User: The target is Cyclin-G1 from Laurasiatheria, possibly a single domain of it, and the binder is a nanobody. How does the starting design sit on it?

Target: MTARLRDFAVKDLLSLTQFFGFNTETFSLAVNLLDRVLSKMKVQPRHLGCVGLSCFYLAVKSVEEERTVPLASDLIRISQYRFTVSDLMRMVKIVLDKVCWKVKATTAFQFLQLIIHSFKRTYHLKGGIALILKD

Starting nanobody: QVQLVESGGGLVQAGGSLRLSCAASGFTVSTAFMHWYRQAPGKEREWVAAILGIVGTTHYADSVKGRFTISRDNAKNTVYLQMNSLKPEDTAVYYCNVILPRGRGTIPEYWGQGTQVTVSS

Here is the predicted structure of the unmutated complex.
Amino acid sequence: MTARLRDFAVKDLLSLTQFFGFNTETFSLAVNLLDRVLSKMKVQPRHLGCVGLSCFYLAVKSVEEERTVPLASDLIRISQYRFTVSDLMRMVKIVLDKVCWKVKATTAFQFLQLIIHSFKRTYHLKGGIALILKD
Amino acid sequence: QVQLVESGGGLVQAGGSLRLSCAASGFTVSTAFMHWYRQAPGKEREWVAAILGIVGTTHYADSVKGRFTISRDNAKNTVYLQMNSLKPEDTAVYYCNVILPRGRGTIPEYWGQGTQVTVSS
Repeated sequence: MTARLRDFAVKDLLSLTQFFGFNTETFSLAVNLLDRVLSKMKVQPRHLGCVGLSCFYLAVKSVEEERTVPLASDLIRISQYRFTVSDLMRMVKIVLDKVCWKVKATTAFQFLQLIIHSFKRTYHLKGGIALILKD
Repeated sequence: QVQLVESGGGLVQAGGSLRLSCAASGFTVSTAFMHWYRQAPGKEREWVAAILGIVGTTHYADSVKGRFTISRDNAKNTVYLQMNSLKPEDTAVYYCNVILPRGRGTIPEYWGQGTQVTVSS
């Protein structure tokens, strides 16, 4: 990964942080996660968008209030990347593995609680969007 | 307050070129997530190109790669779509689109009125 490509990815993270009006802590954490992942695996340039967005998603879920966390589908729509929500969630797991589940000097337990909360909720709406809540 | 006004459409022969403009007001294009879409009669609206955020990274649908170029002039608060090597299948109404934050979980989209591009053989 060249420094130039890393710098473009960081600028995209800044654009996303400013777009949502999130805290500078969120931006700093996203960059920290990105740099830790890049130190531990090769990332092809075409996948850098997915890696970056995954780091951003994790940073947002770690720092920001749950009610302000954007839908994964909205993040993909905004960025117009050609990967799916499923692809993004798979990359999130890869990022977590590479940072040993230590997102913010936060224990793996705390971060696992965030992930579990996001995926545990399942309910069905008549003719509508189903949000999955699993207890 | 948010307005997007497209211009530059028209009738052109196959192989020709057009440049579309999207003049924006009510927000700053240099930090926005800006897109071009198109819609041919009887078809669903199709994404064409994007220029994203401060860096201004550009992305294109496969059907237009190498022929279309999205750009912006931050001083004029305007986004452009340079369309070269036009084909009859490019005939459509072209729409400018912006996605702006409104806060919690809702991300409103704004659309221009559209500009007609007709490519004759």

Advisor: It lies against a mostly helical surface. Numbering sequentially along each chain, without an antibody scheme, the binder's Phe33 in CDR1 rests on the target's Ser15, Leu16, Phe19 and Ile78. From CDR3, Ile99, Pro101 and Ile107 gather around target Phe19 and Ile78, while Glu109 forms a salt bridge with Arg77. In CDR2, Val55 meets target Lys11 and His59 meets Tyr81, and the binder's His35, Tyr37 and Trp47 surround target Gln80. Every structure and binding outcome discussed here is a computational prediction, not a measurement.

User: What does L100M in CDR3 do?

Advisor: The mutant ranks about level with the starting design, which remains the current lead. Leu100 only grazes the target's Phe19, so another greasy side chain plausibly changes little. The mutant has no reliable pose from which to read methionine's contacts.

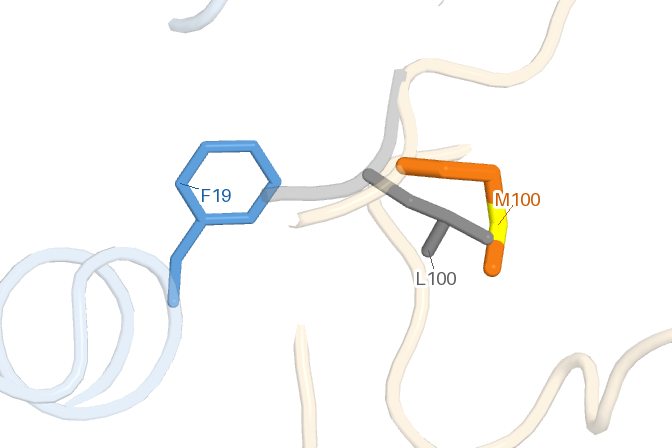
L100M beside target Phe19, with the old side chain in gray, the new one in orange and target residues in blue. Dashes in these pictures mark polar contacts in a single prediction; the text follows the consensus of the predictions, so the two can differ.

User: What about P101V together with R104Y, both in CDR3?

Advisor: The ranking holds steady, and neither edit is kept. Val101 lies on the target's Phe19 as proline does. Arg104 has no consistent partner, whereas Tyr104 hydrogen-bonds to target Arg67 and leans on it and Thr68. Meanwhile, the binder's Ile107 loses Phe19. Gain and loss may cancel, but the edits cannot be judged separately.

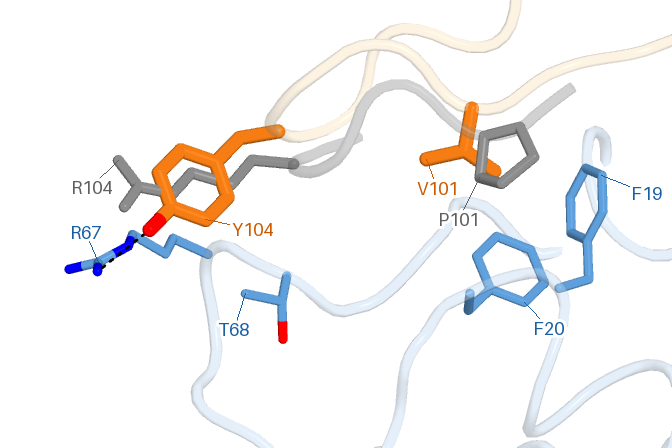
P101V and R104Y with target Phe19, Phe20, Arg67 and Thr68.

User: And G53Q, in CDR2?

Advisor: This mutant ranks lower than the current lead. Gly53 just brushes the target's Ser15, and with glutamine no dependable pose emerges. There may be too little room for a side chain, or the loop may need glycine's backbone freedom.

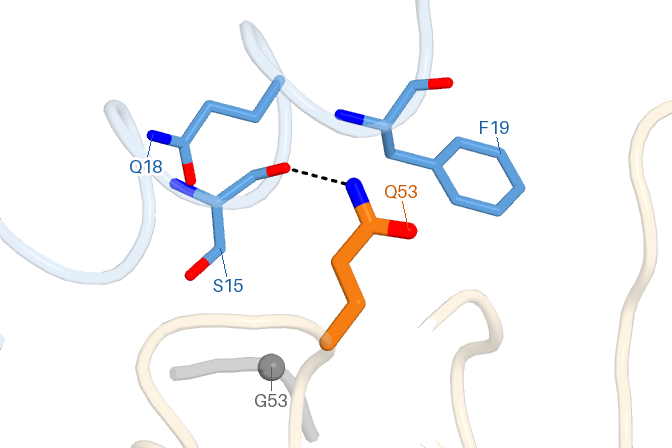
G53Q near target Ser15, Gln18 and Phe19.

User: How does T106S in CDR3 fare?

Advisor: The modelled interface improves, making this mutant the current lead. Neither threonine nor serine stays in touch with the target, so contacts do not explain the gain. Dropping the branching methyl group might let the loop settle differently.

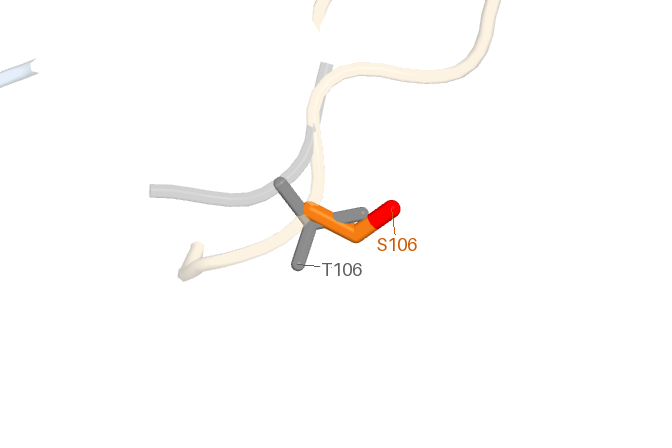
T106S, with no target residue close enough to be drawn.

User: With Ser106 in place, what happens with I107F?

Advisor: It ranks higher and is carried forward. In the Ser106 design, Ile107 touches the target's Phe20 and Asp74. Phe107 keeps those, also reaches Phe19 and Ile78, and makes a backbone hydrogen bond to Arg77. The broader aromatic side chain seems to cover this largely hydrophobic patch more fully.

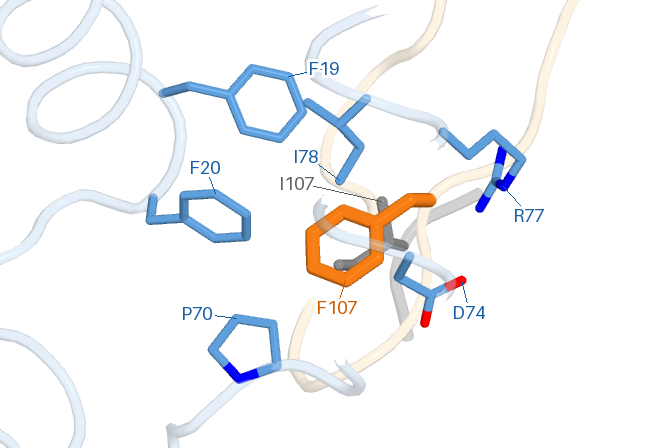
I107F among target Phe19, Phe20, Pro70, Asp74, Arg77 and Ile78.

User: Suppose the edit is P101E.

Advisor: There is no real change in rank, so proline stays. Glu101 still lies against the target's Phe19, presumably through its methylene groups. The binder's Arg104 also loses its close approach to the like-charged target Arg67, with no net benefit apparent.

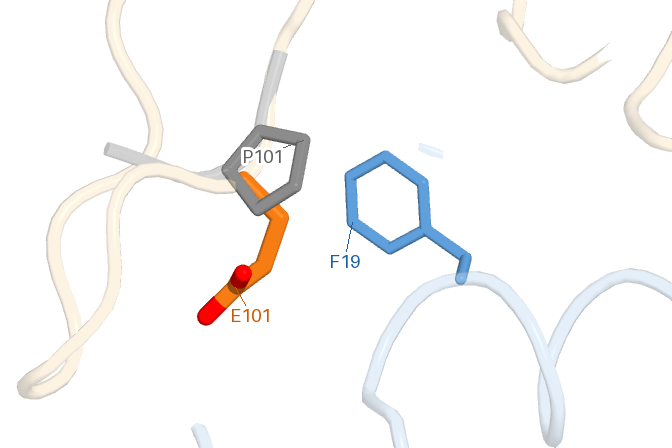
P101E next to target Phe19.

User: What comes of G105Y, further along that loop?

Advisor: The mutant roughly ties with the current lead and is set aside. Gly105 skims the target's Asp74, while Tyr105 skims Arg67 and Thr68 instead. The large ring finds no snug site, which may be why it adds nothing.

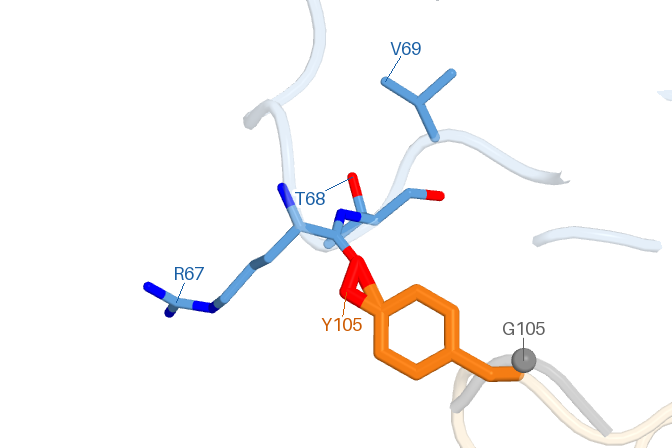
G105Y near target Arg67, Thr68 and Val69.

User: Back in CDR2, what does T57A do?

Advisor: The modelled interface deteriorates sharply. In the current lead, Thr57 sits against the target's Lys11 and Asp12 and hydrogen-bonds to Asp12. Alanine has no hydroxyl for that bond, and the mutant lacks a trustworthy pose. This suggests that the small polar side chain helps anchor CDR2.

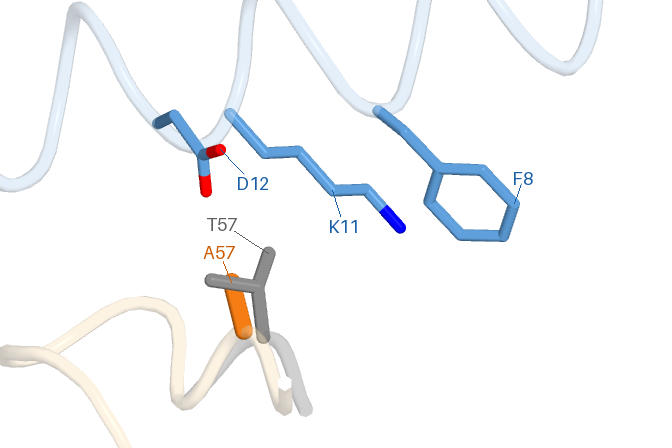
T57A by target Phe8, Lys11 and Asp12.

User: And F33Y in CDR1?

Advisor: It ranks far lower. Phe33 nestles among the target's Ser15, Leu16, Phe19 and Ile78, whereas the tyrosine mutant cannot be placed with confidence. The added hydroxyl probably crowds this mostly nonpolar site, or is buried without a hydrogen-bonding partner.

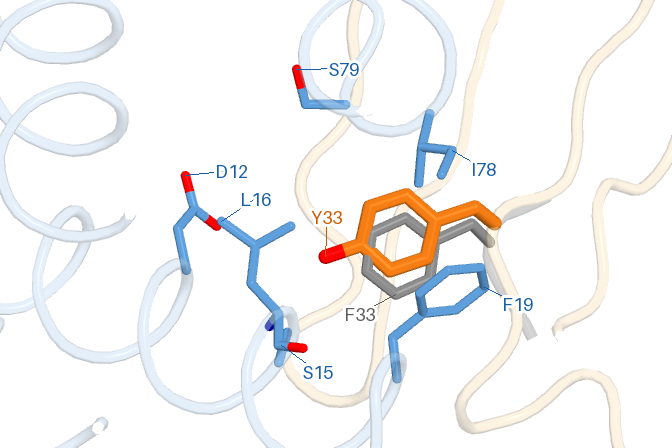
F33Y amid target Asp12, Ser15, Leu16, Phe19, Ile78 and Ser79.

User: How about combining T31F in CDR1 with L100D in CDR3?

Advisor: Together they rank much lower than the current lead. Thr31 makes no lasting target contact, Leu100 only grazes the target's Phe19, and the mutant yields no convincing pose. A bulky ring at 31 or a charge near the hydrophobic patch could be responsible, but the pair cannot show which.

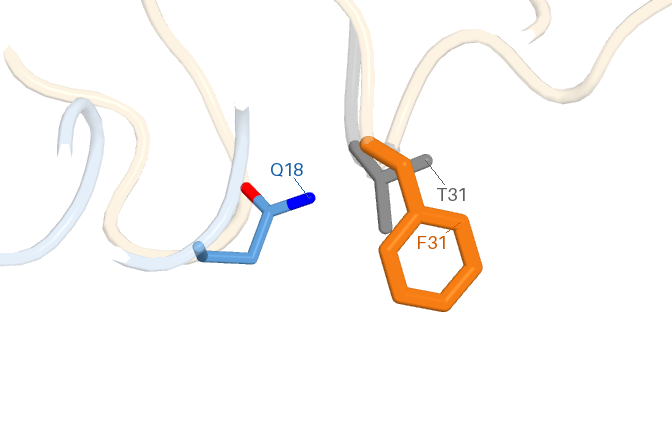
T31F near target Gln18, with the mutant superposed on the earlier design's pose.

User: What about I54N in CDR2 with P108Y in CDR3?

Advisor: The modelled interface improves greatly, and this mutant becomes the current lead. Ile54 presses on the target's Gln18, whereas Asn54 hardly reaches it, and neither proline nor tyrosine at 108 has a steady target partner.

The other changes lie elsewhere. The binder's Tyr37 gains a hydrogen bond to target Arg77, Ile99 shifts from Arg77 to Phe19, and Phe107 gains packing against Arg77 while leaving Phe20. Binder Thr57 stops packing on Asp12 but still hydrogen-bonds to it. The gain may come from this resettling of the interface, and neither edit can take the credit alone.

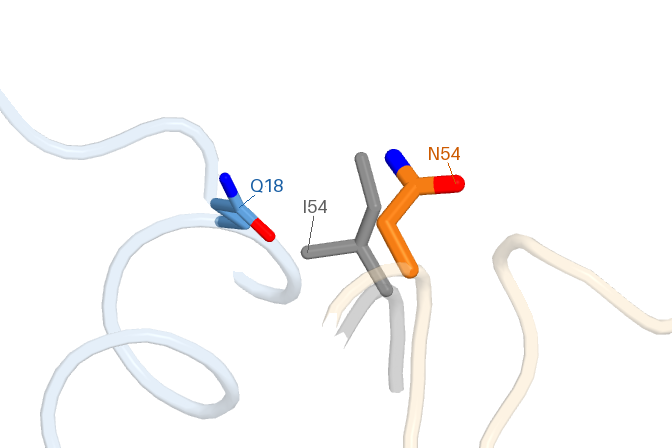
I54N beside target Gln18.

User: On that background, what does V55N in CDR2 do?

Advisor: The mutant ranks far lower. Val55 lies against the target's Lys11 and Leu14, and with asparagine there is no reliable pose. Leucine and the hydrocarbon stem of lysine offer a greasy surface, which probably suits valine better than a polar amide.

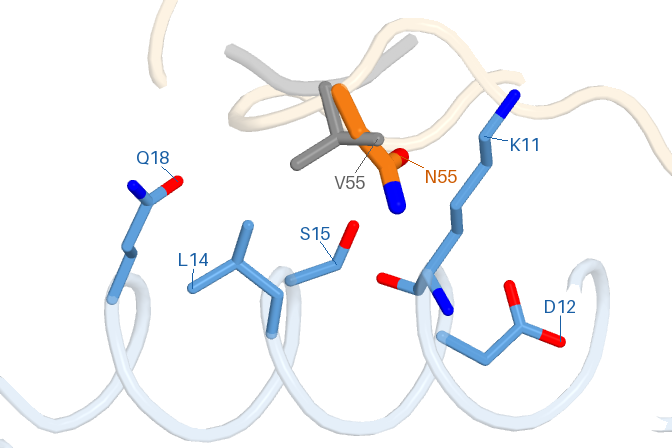
V55N near target Lys11, Asp12, Leu14, Ser15 and Gln18, with the mutant overlaid on the earlier design's pose.

User: And L52I, in the same loop?

Advisor: Its rank is essentially unchanged, so leucine stays. Leu52 lightly touches the target's Asp12 and Ser15. Ile52 does likewise and also brushes Gln80, while the binder's Val55 loses target Leu14. An aliphatic side chain of the same size appears to be tolerated.

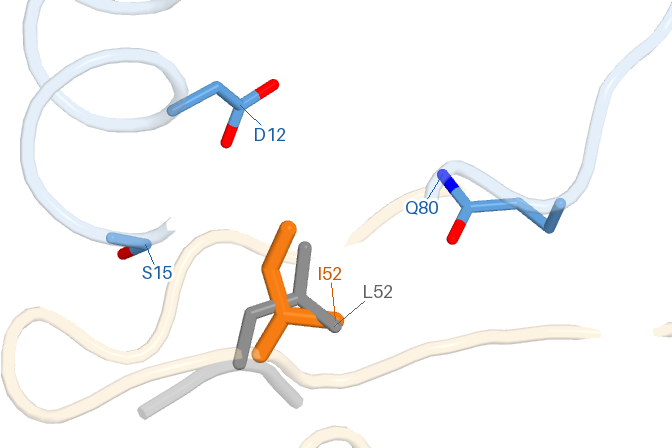
L52I with target Asp12, Ser15 and Gln80.

User: What happens with F107G?

Advisor: The modelled interface deteriorates badly. In the current lead, Phe107 rests on the target's Asp74, Arg77 and Ile78. Glycine removes the entire side chain, and no credible pose results. Lost packing, perhaps along with a floppier CDR3, is the likely cause.

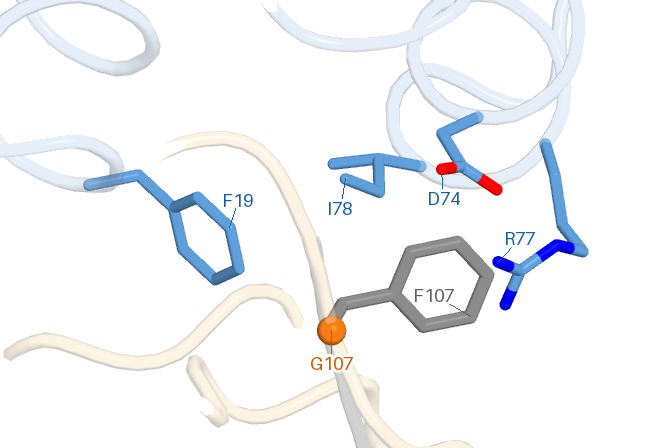
F107G by target Phe19, Asp74, Arg77 and Ile78.

User: How does L52F compare with the current lead?

Advisor: It ranks much lower. Where Leu52 skims the target's Asp12 and Ser15, Phe52 presses against Asp12. The binder's Val55 loses target Leu14, but that also happens with isoleucine at no evident cost. More likely, the ring is too bulky here or shields the aspartate's charge from water.

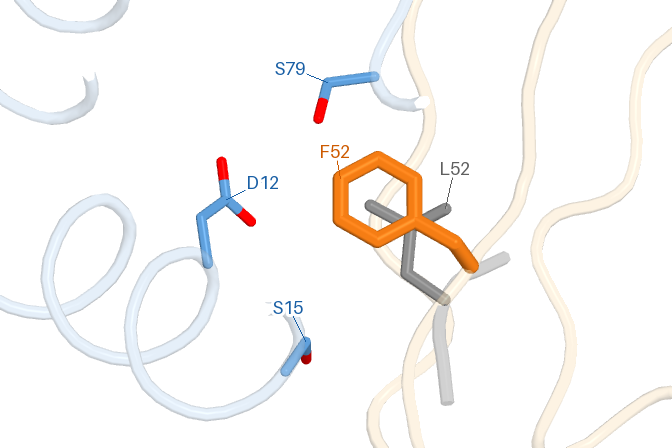
L52F near target Asp12, Ser15 and Ser79.

User: What does T57R do?

Advisor: This mutant ranks far below the current lead. Thr57 touches the target's Lys11 and hydrogen-bonds to Asp12. Arg57 instead forms a salt bridge with Asp12, lies against it, Phe8 and Tyr81, and hydrogen-bonds to Tyr81 and the Ser79 backbone. The binder's Leu52, Asn54 and Val55 also pick up contacts with target Ser79, Ser15 and Phe8, respectively.

However, the hydrogen bonds from binder Tyr37 to Arg77 and from binder His59 to Asp12 disappear, as does Val55's contact with Leu14. The long side chain seems to push the binder into a less favorable seating, so new contacts need not mean a better design.

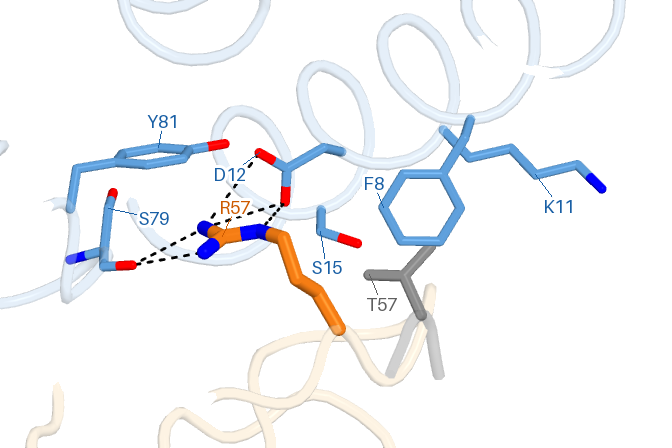
T57R among target Phe8, Lys11, Asp12, Ser15, Ser79 and Tyr81.

User: And F107K?

Advisor: Here the modelled interface deteriorates steeply. Phe107 covers the target's Asp74, Arg77 and Ile78, while the lysine mutant has no dependable pose. Lysine could in principle pair with Asp74, but it lacks the ring's broad nonpolar face and would bring positive charge near Arg77, either of which could hurt.

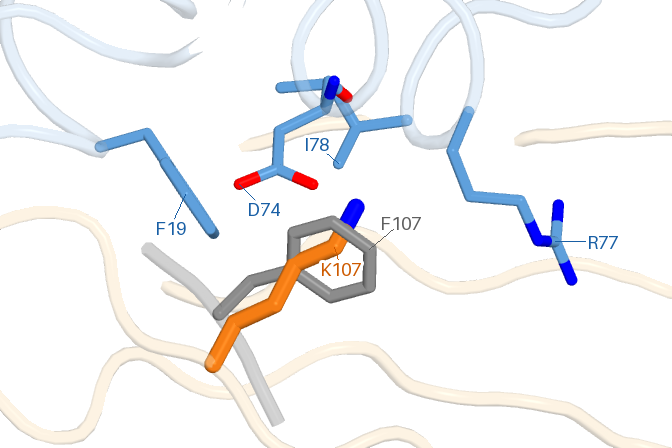
F107K near target Phe19, Asp74, Arg77 and Ile78, with the mutant laid over the earlier design's pose.

User: Which design is best overall?

Advisor: The one carrying I54N, T106S, I107F and P108Y. It ranks far higher than the starting design, although its interface is predicted with only moderate confidence.

Final nanobody: QVQLVESGGGLVQAGGSLRLSCAASGFTVSTAFMHWYRQAPGKEREWVAAILGNVGTTHYADSVKGRFTISRDNAKNTVYLQMNSLKPEDTAVYYCNVILPRGRGSFYEYWGQGTQVTVSS

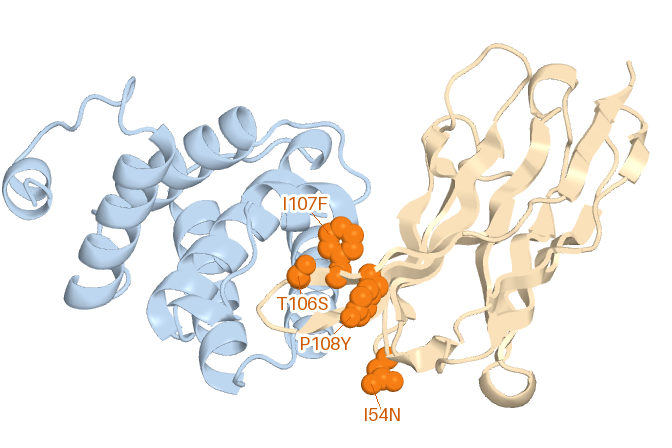
The whole final complex, with the target in pale blue, the binder in pale orange and side chains that differ from the start as orange spheres.

User: So what does this target want from a binder?

Advisor: The predictions favor nonpolar cover for the patch around the target's Phe19 and Ile78, supplied by the binder's Phe33, Ile99, Pro101 and Phe107. Position 33 prefers phenylalanine to tyrosine. Position 107 does best with a large hydrophobic ring, less well with isoleucine, and poorly with glycine or lysine.

Along the target helix bearing Lys11, Asp12 and Leu14, they favor compact residues in CDR2: glycine at 53, nonpolar valine at 55, leucine or isoleucine at 52, and threonine at 57 to hydrogen-bond with Asp12. In the final model, the binder's His59 also bonds to Asp12, Tyr37 and Glu109 hold target Arg77, Trp47 rests on target Gln80, and Gly105 makes a backbone hydrogen bond with target Thr68. These contacts look worth preserving, though most are not tested directly.

Ser106 and the Asn54 and Tyr108 pair are favored too, apparently for indirect reasons, while positions 101 and 105 tolerate the changes tried without gaining from them. The predictions argue against extra bulk at 52, 53 or 57, loss of the hydroxyl at 57, added polarity at 33 or 55, and Phe31 combined with Asp100.